The surface covered on CutA, the periplasmic divalent cation tolerance protein of Granulibacter bethesdensis, comprises two helical stretches and the loops that follow them. The binder is a 114-residue nanobody. Nothing here rests on a binding measurement: structures and outcomes are all predictions.

Target sequence: MTEEKPVVVYATCADEEEARRIGRALIEACLAACVNMRPHTAIYRWNGQIEEGAEFGLLIKTTASQQEAAMALIRQMHSYELPGILCLHVAGGDPAYLQWICDNAGGQR

Starting nanobody: QVQLQESGGGLVQAGGSLRLSCAASGSTIKDLSPGWYRQAPGKQREFVAISLGTLEIYAGSVKGRFTISRDNAKNTVYLQMNSLEPEDTAVYYCNVNKNGKFYWGQGTQVTVSA

Computed backbone of the complex, before any changes:
Amino acid sequence: MTEEKPVVVYATCADEEEARRIGRALIEACLAACVNMRPHTAIYRWNGQIEEGAEFGLLIKTTASQQEAAMALIRQMHSYELPGILCLHVAGGDPAYLQWICDNAGGQR
Amino acid sequence: QVQLQESGGGLVQAGGSLRLSCAASGSTIKDLSPGWYRQAPGKQREFVAISLGTLEIYAGSVKGRFTISRDNAKNTVYLQMNSLEPEDTAVYYCNVNKNGKFYWGQGTQVTVSA
Repeated sequence: MTEEKPVVVYATCADEEEARRIGRALIEACLAACVNMRPHTAIYRWNGQIEEGAEFGLLIKTTASQQEAAMALIRQMHSYELPGILCLHVAGGDPAYLQWICDNAGGQR
Repeated sequence: QVQLQESGGGLVQAGGSLRLSCAASGSTIKDLSPGWYRQAPGKQREFVAISLGTLEIYAGSVKGRFTISRDNAKNTVYLQMNSLEPEDTAVYYCNVNKNGKFYWGQGTQVTVSA
């Protein structure tokens, strides 16, 4: 389908409760078809030191037309001063699943 | 440092309307993205609406019935709630997020009776 394109927004959250709050809000606002929540350990440099911490990742299945609003909602709800929020192009995928994302992001239910 | 005060809550019959106000001080809302959240008894606080300046975002359960707006001259954000249903009963909070720090009002109770 050439008029709407699926994308994945990736966001990192401080903990499960934040990830769940943000993920639910995205679904409730019809800004995502699906949100996957995953625990992970982040390794990063902070104040000259390499640090390690537990976080939760969100993989947000949405569309190009909805991504700006989705990322804005995430930022409004996020506890980090500089949250990790990325939009990822979908180079391809199962056609039925890609269509499902497009049908279920941005719809009122 | 940002202070928020909600008002306008109350008891209303199903199908009715209310307008909530959130007066802000300590910072101008023009430069912020204020939002409304609600919490029903025994439930987690949930997103209702956010004003992003050029875009308004609503929870699906309220879209078409609620309208967020702002008056920058009065440094106030509003939530116009129409076609109220008993499921809208909750304490409503306004908030702003300034660089990862959340500022909340104290909340205003909205009760929708059948």

Numbering is sequential along each chain, not by antibody convention, and residues are the binder's unless assigned to the target. Initially, framework Phe47 and CDR2 Ile50 and Ile57 cover a hydrophobic patch around target Leu73. Ser33, Tyr37, Asn95 and Asn97 hydrogen-bond to target Gln76, while CDR3 follows the loop beyond it. Each trial modifies the baseline, the best design so far.

## Trial 1: position 52

The p.Leu52Asp variant is predicted to lose binding strength against the baseline. Leu52 in CDR2 rests on target Ala72, whereas the aspartate variant has no reliable placement. Exchanging a hydrophobic contact for a charge may be costly in this background, and leucine stays.

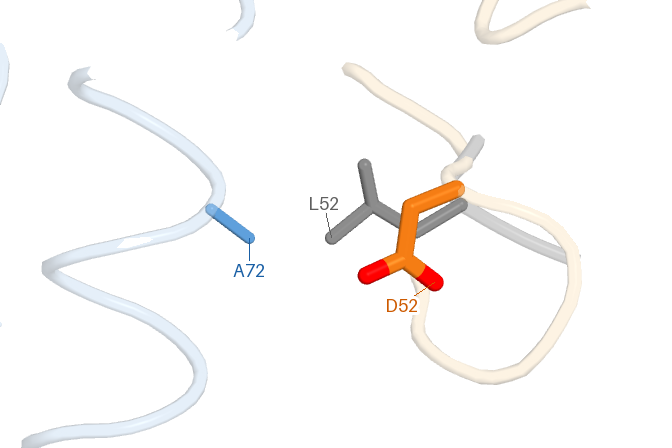
The p.Leu52Asp variant overlaid on the baseline pose, with the old side chain gray, the new one orange and target Ala72 blue. Dashes in these pictures mark polar contacts in a single prediction; some don't hold up in repeat predictions, and the text doesn't count them.

## Trial 2: position 102

With p.Phe102His, the modelled binder appears to hold the target more tightly. Phe102 in CDR3 lies against target Met77, His78 and Ser79. Histidine keeps the packing on target Met77 and hydrogen-bonds to the backbone of target Met77 and His78. A polar ring probably suits the peptide groups exposed where the helix ends. His102 is carried forward.

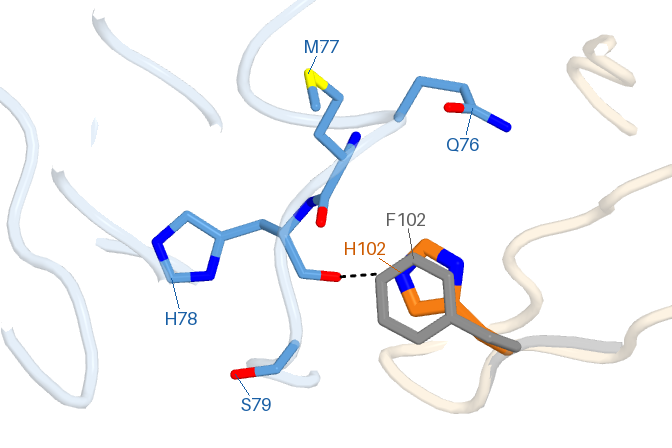
The p.Phe102His replacement beside target Gln76, Met77, His78 and Ser79.

## Trial 3: position 57

The model suggests that p.Ile57Tyr leaves affinity far lower than before. Ile57 in CDR2 nestles among target Leu31, Ala69 and Leu73; with tyrosine, no convincing complex emerges. The ring may be too large for this site.

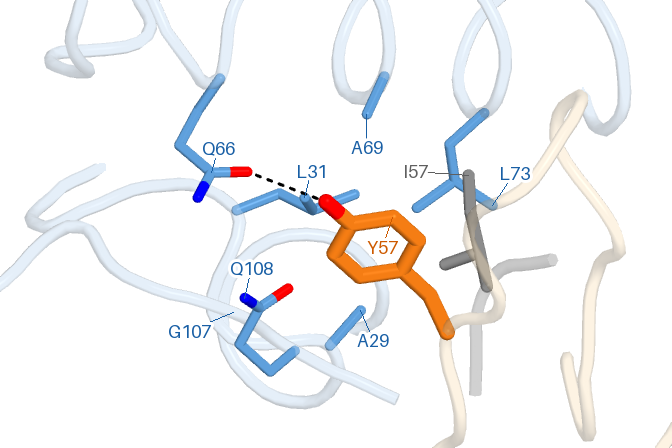
The p.Ile57Tyr replacement among target Ala29, Leu31, Ala69 and Leu73.

## Trial 4: positions 33, 58 and 99

With p.Ser33Arg/p.Tyr58Ile/p.Asn99Thr in place, the binder is predicted to underperform the baseline. Arg33 in CDR1 retains the backbone hydrogen bond to target Gln76 but presses against target Arg75, bringing positive charges together. Positions 58 and 99 still only graze the target. Repulsion is a plausible cause, though it is not tested separately.

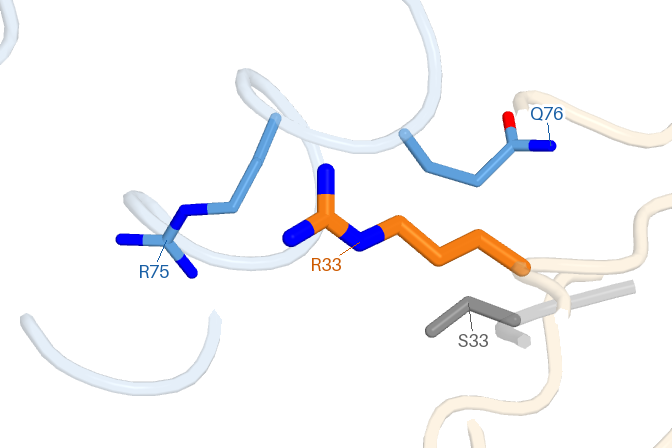
The p.Ser33Arg replacement beside target Arg75 and Gln76.

## Trial 5: positions 35, 52 and 57

The takeaway for p.Gly35Asp/p.Leu52Trp/p.Ile57Leu is that predicted binding deteriorates sharply. A charge appears where Gly35 skims target Gln76, a bulky ring replaces the leucine on target Ala72, and the branching changes beside target Leu31. The pose becomes uncertain, and any of these could be responsible.

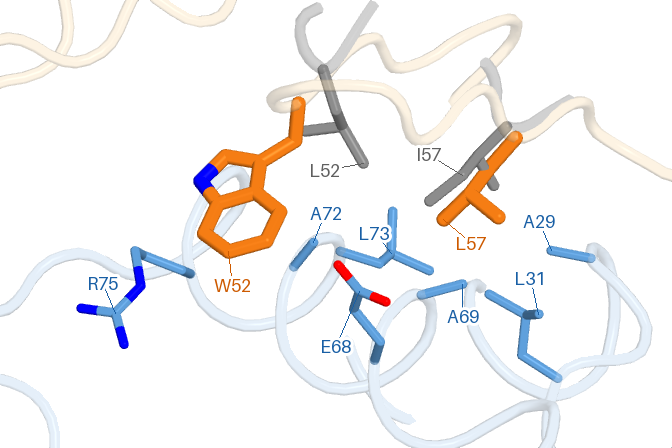
The p.Ile57Leu and p.Leu52Trp replacements on the baseline pose, near target Leu31, Ala69, Ala72 and Leu73.

## Trial 6: position 35

Under p.Gly35Pro, the interface is expected to become much weaker. Gly35 in CDR1 hardly reaches target Gln76, so lost contact cannot readily explain why the variant lacks a dependable pose. Proline restricts the backbone and removes an amide hydrogen, which may disturb the nanobody's own structure.

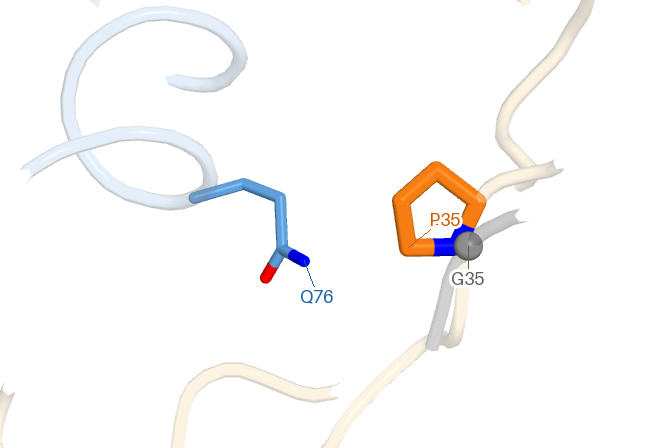
The p.Gly35Pro replacement near target Gln76.

## Trial 7: position 57

The interaction made by the p.Ile57Val variant keeps roughly the predicted strength of the baseline. Valine still meets target Ala69 but gives up the packing on target Leu31 and Leu73. A smaller beta-branched residue thus seems tolerated where tyrosine is not. With no clear gain, Ile57 stays.

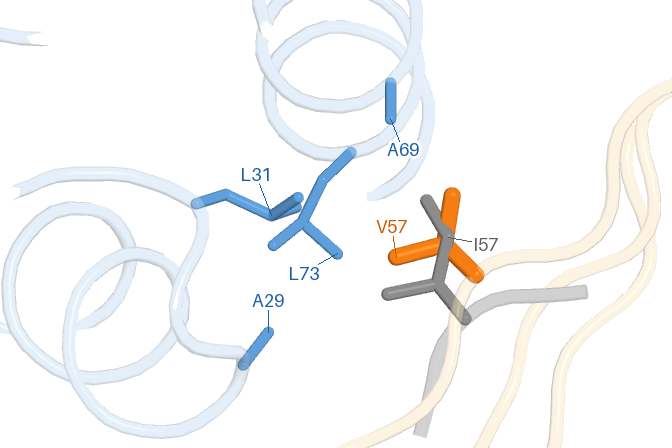
The p.Ile57Val replacement among target Ala29, Leu31, Ala69 and Leu73.

## Trial 8: positions 52, 54 and 102

With p.Leu52Val/p.Thr54Gly/p.His102Asn, the modelled nanobody appears to bind far less tightly. Thr54 has no steady partner, but Leu52 covers target Ala72 and His102 bonds to the target backbone. Shorter side chains might fall short of both, although there is no trustworthy complex in which to check.

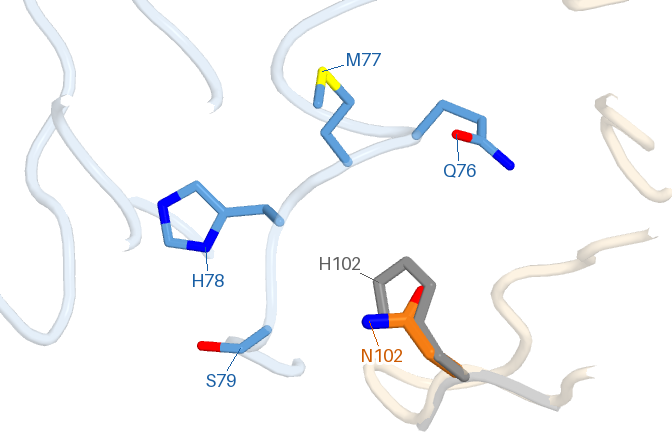
The p.His102Asn replacement on the baseline pose, beside target Met77 and His78.

## Trial 9: positions 57 and 58

The model puts affinity much lower after p.Ile57Phe/p.Tyr58His. Ile57 sits in the hydrophobic patch while Tyr58 only brushes target Ala29, and the variant cannot be placed with confidence. Crowding by a ring at 57 would agree with the tyrosine result, but His58 may contribute.

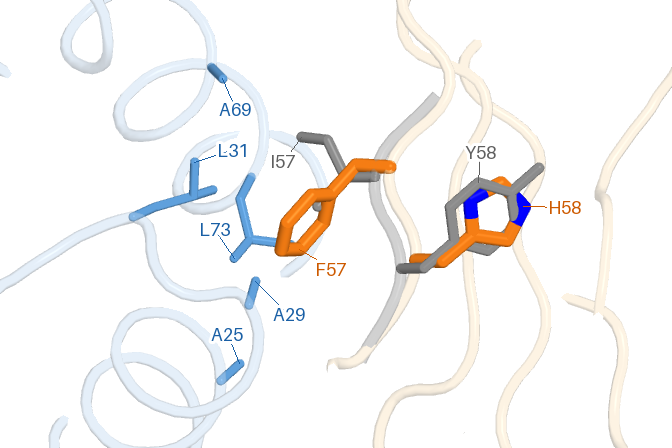
The p.Ile57Phe/p.Tyr58His replacements on the baseline pose, near target Ala29, Leu31 and Leu73.

## Trial 10: positions 99 and 102

Carrying p.Asn99Tyr/p.His102Met, the binder falls far behind the baseline in predicted binding. Asn99 lightly touches target Tyr80 and Glu81, while His102 bonds to the backbone of target Met77 and His78. Methionine cannot reproduce those bonds, which may explain the unresolved pose, though added bulk at 99 could also matter.

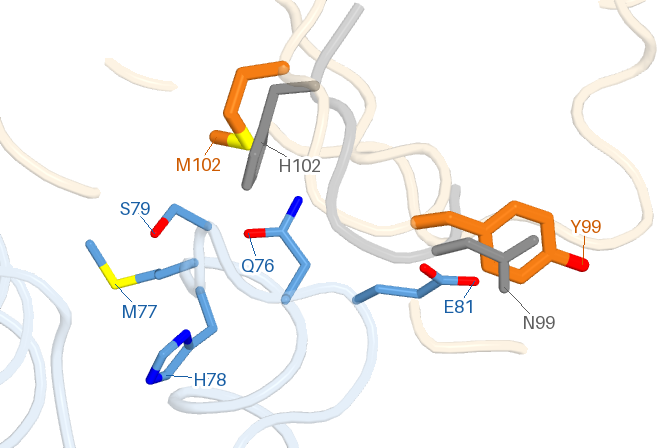
The p.Asn99Tyr/p.His102Met replacements beside target Met77, His78 and Glu81.

## Trial 11: positions 58 and 100

For p.Tyr58Leu/p.Gly100Trp, the upshot is that computed binding deteriorates badly. Both original residues make only glancing contact, Tyr58 with target Ala29 and Gly100 with the target loop from His78 to Glu81. No credible arrangement is found afterwards, perhaps because tryptophan cannot fit between CDR3 and that loop.

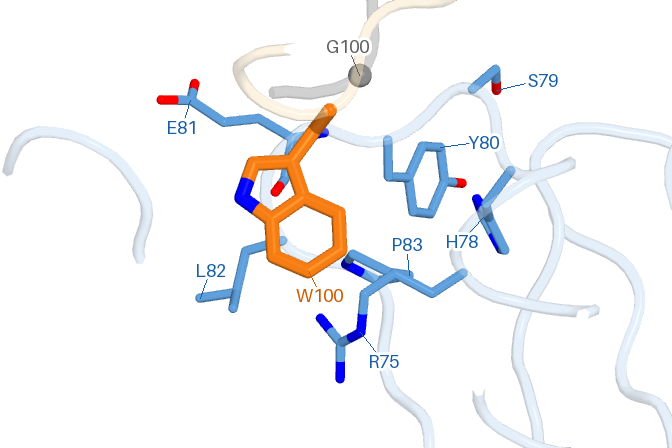
The p.Gly100Trp replacement on the baseline pose, near target Arg75 and His78 through Pro83.

## Trial 12: positions 57 and 99

Under p.Ile57Leu/p.Asn99Ser, the interface is predicted to weaken greatly. Both changes look mild, yet the binding geometry becomes uncertain. Since Asn99 is peripheral, leucine's different branching may fit poorly among target Leu31, Ala69 and Leu73, but neither replacement is tested alone.

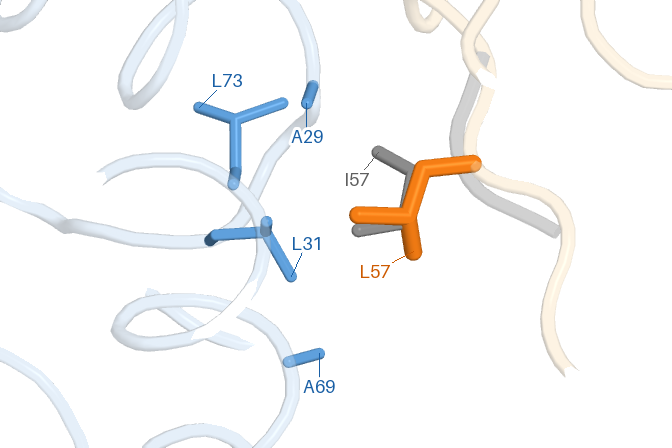
The p.Ile57Leu replacement among target Ala29, Leu31, Ala69 and Leu73.

## Trial 13: positions 28 and 52

The interaction made by the p.Thr28Ser/p.Leu52Asp variant gains predicted strength over the baseline. Asp52 keeps leucine's contact with target Ala72 and adds a salt bridge to target Arg75. Leu55 shifts from target Ala69 to Glu68, and Ile57 picks up target Ala72. Position 28 in CDR1 has no steady contact before or after.

The salt bridge is an attractive explanation, but the same aspartate fares worse in trial 1. It now accompanies Ser28 and His102, so its value apparently depends on context, in a way the contacts do not reveal. Both replacements are carried forward.

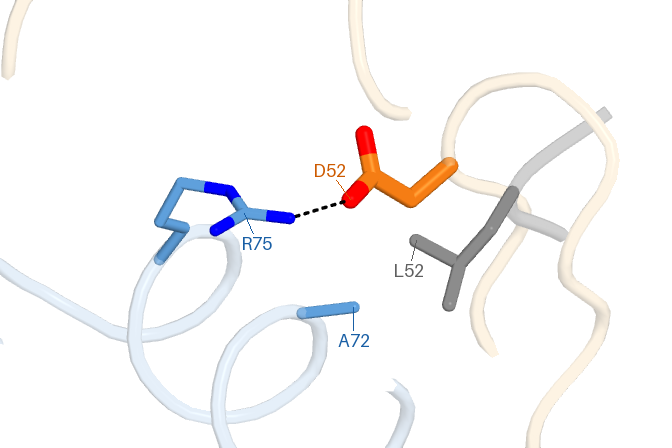
The p.Leu52Asp replacement beside target Ala72 and Arg75.

## Trial 14: positions 34, 54 and 56

With p.Pro34His/p.Thr54Gly/p.Glu56Asn, the binder appears in the model to grip more tightly. Position 34 still just skims target Gln76, and 54 and 56 remain without steady partners. Elsewhere, Asp52 gains packing on target Arg75 and Leu55 on target Ala72, while Ile57 leaves that alanine and Ser33 loses its backbone bond to target Gln76. The loops may settle differently, but the contacts offer no direct explanation. All three replacements join the baseline.

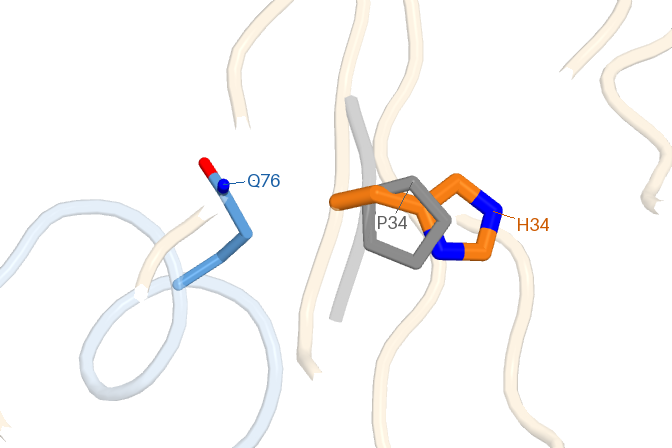
The p.Pro34His replacement near target Gln76.

## Trial 15: positions 57, 97 and 100

The model suggests that p.Ile57Val/p.Asn97Phe/p.Gly100Tyr leaves affinity far lower. Asn97 hydrogen-bonds to the backbone of target Arg75, Gln76 and His78, which a phenylalanine side chain cannot do, and tyrosine adds bulk beside the target loop. Valine at 57 is tolerated alone in trial 7, so the CDR3 changes are likelier causes of the ill-defined complex.

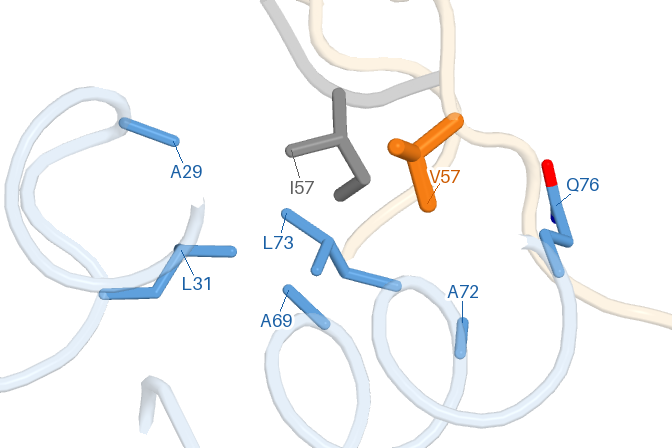
The p.Ile57Val replacement near target Leu31, Ala69, Ala72 and Leu73.

## Trial 16: positions 50 and 51

With p.Ile50Tyr/p.Ser51Asp in place, the binder is expected to underperform the baseline severely. Ile50 lies against target Leu73 and Gln76, while Ser51 scarcely reaches the latter. The variant finds no secure placement; a larger ring and a neighbouring charge may both be hard to accommodate so centrally.

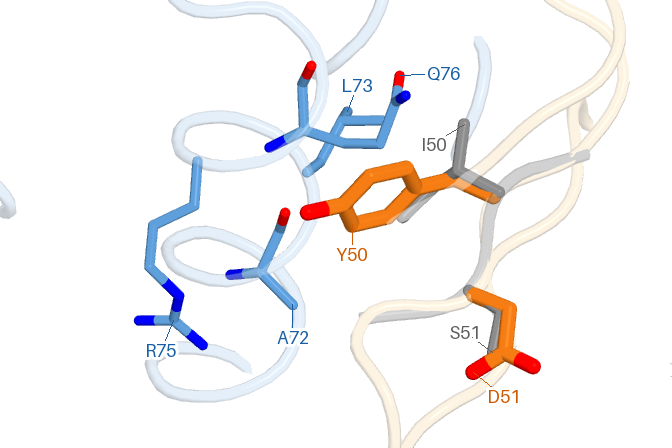
The p.Ile50Tyr/p.Ser51Asp replacements on the baseline pose, near target Leu73 and Gln76.

## Trial 17: position 100

The takeaway for p.Gly100Gln is a steep decline in predicted binding. Where glycine merely skirts the loop, glutamine packs against target Tyr80, Glu81 and Pro83, and His102 gains a bond to the backbone of target Gln76. However, Ser33, Asp52 and Leu55 lose their packing on target Gln76, Arg75 and Ala72, respectively. A side chain here may lever the binder away from the helix, consistent with the variants containing Trp100 or Tyr100.

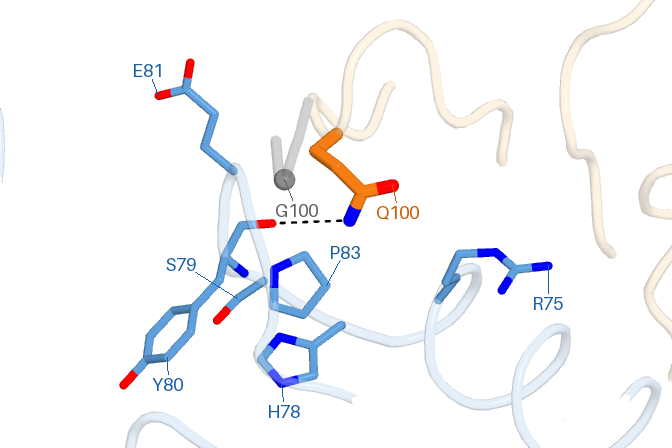
The p.Gly100Gln replacement beside target Tyr80, Glu81 and Pro83.

## Trial 18: positions 33, 95 and 97

Under p.Ser33Thr/p.Asn95Lys/p.Asn97Thr, the computed interface becomes far weaker. All three original residues engage target Gln76, Ser33 by packing and the asparagines by hydrogen bonds. No reliable pose remains, probably because this polar network depends on side-chain length and shape, though the individual effects cannot be separated.

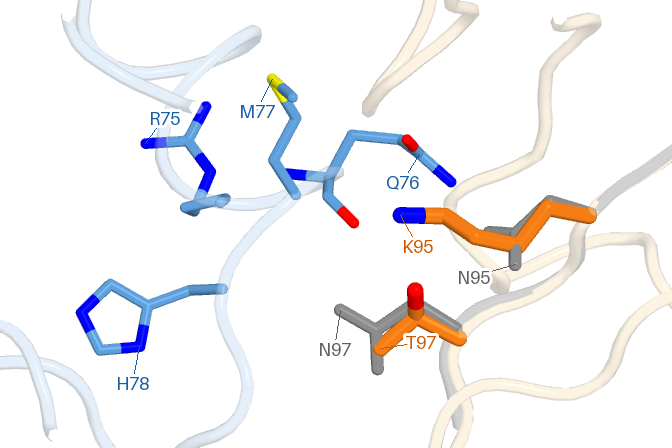
The p.Asn95Lys and p.Asn97Thr replacements on the baseline pose, beside target Arg75 through His78.

## The resulting design

The best design is that of trial 14, carrying p.Thr28Ser/p.Pro34His/p.Leu52Asp/p.Thr54Gly/p.Glu56Asn/p.Phe102His. It is predicted to bind far better than the starting nanobody, with a confidently modelled interface.

Final sequence: QVQLQESGGGLVQAGGSLRLSCAASGSSIKDLSHGWYRQAPGKQREFVAISDGGLNIYAGSVKGRFTISRDNAKNTVYLQMNSLEPEDTAVYYCNVNKNGKHYWGQGTQVTVSA

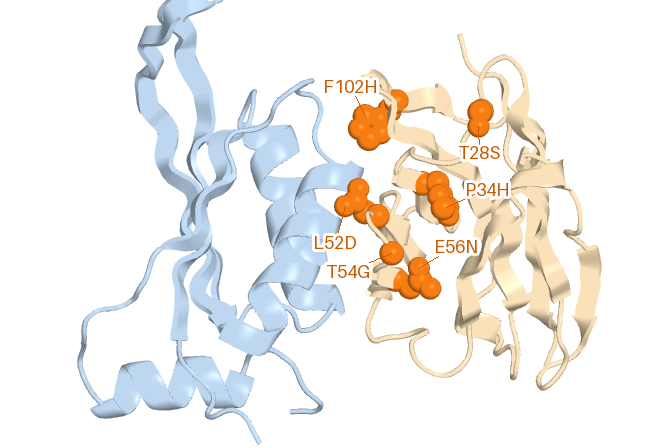
The whole final complex, with the target pale blue, the binder pale orange and side chains that differ from the start as orange spheres.

## What this target wants

The predictions favor a compact hydrophobic face over the target's helices: Phe47 on target Ala25, Ala29 and Leu73, Ile50 on target Leu73 and Gln76, Leu55 on target Glu68 and Ala72, and isoleucine or valine at 57. At the edge, Gly60 makes a backbone hydrogen bond with target Glu28.

Beside this face they favor well-placed polar groups, with Tyr37 and Asn95 bonding to target Gln76, and Asn97 and His102 engaging the backbone where that helix ends. Histidine at 102 is the only gain isolated by a single replacement. Aspartate at 52 can pair with target Arg75, but is favored only in designs that also carry Ser28 and His102.

The predictions disfavor tyrosine at 57, proline at 35 and glutamine at 100, even though that glutamine adds contacts. Less directly, the combined replacements argue against other rings or leucine at 57, bulk at 50 or 100, a positive charge beside target Arg75, and giving up the hydrogen-bonding side chains at 95, 97 and 102.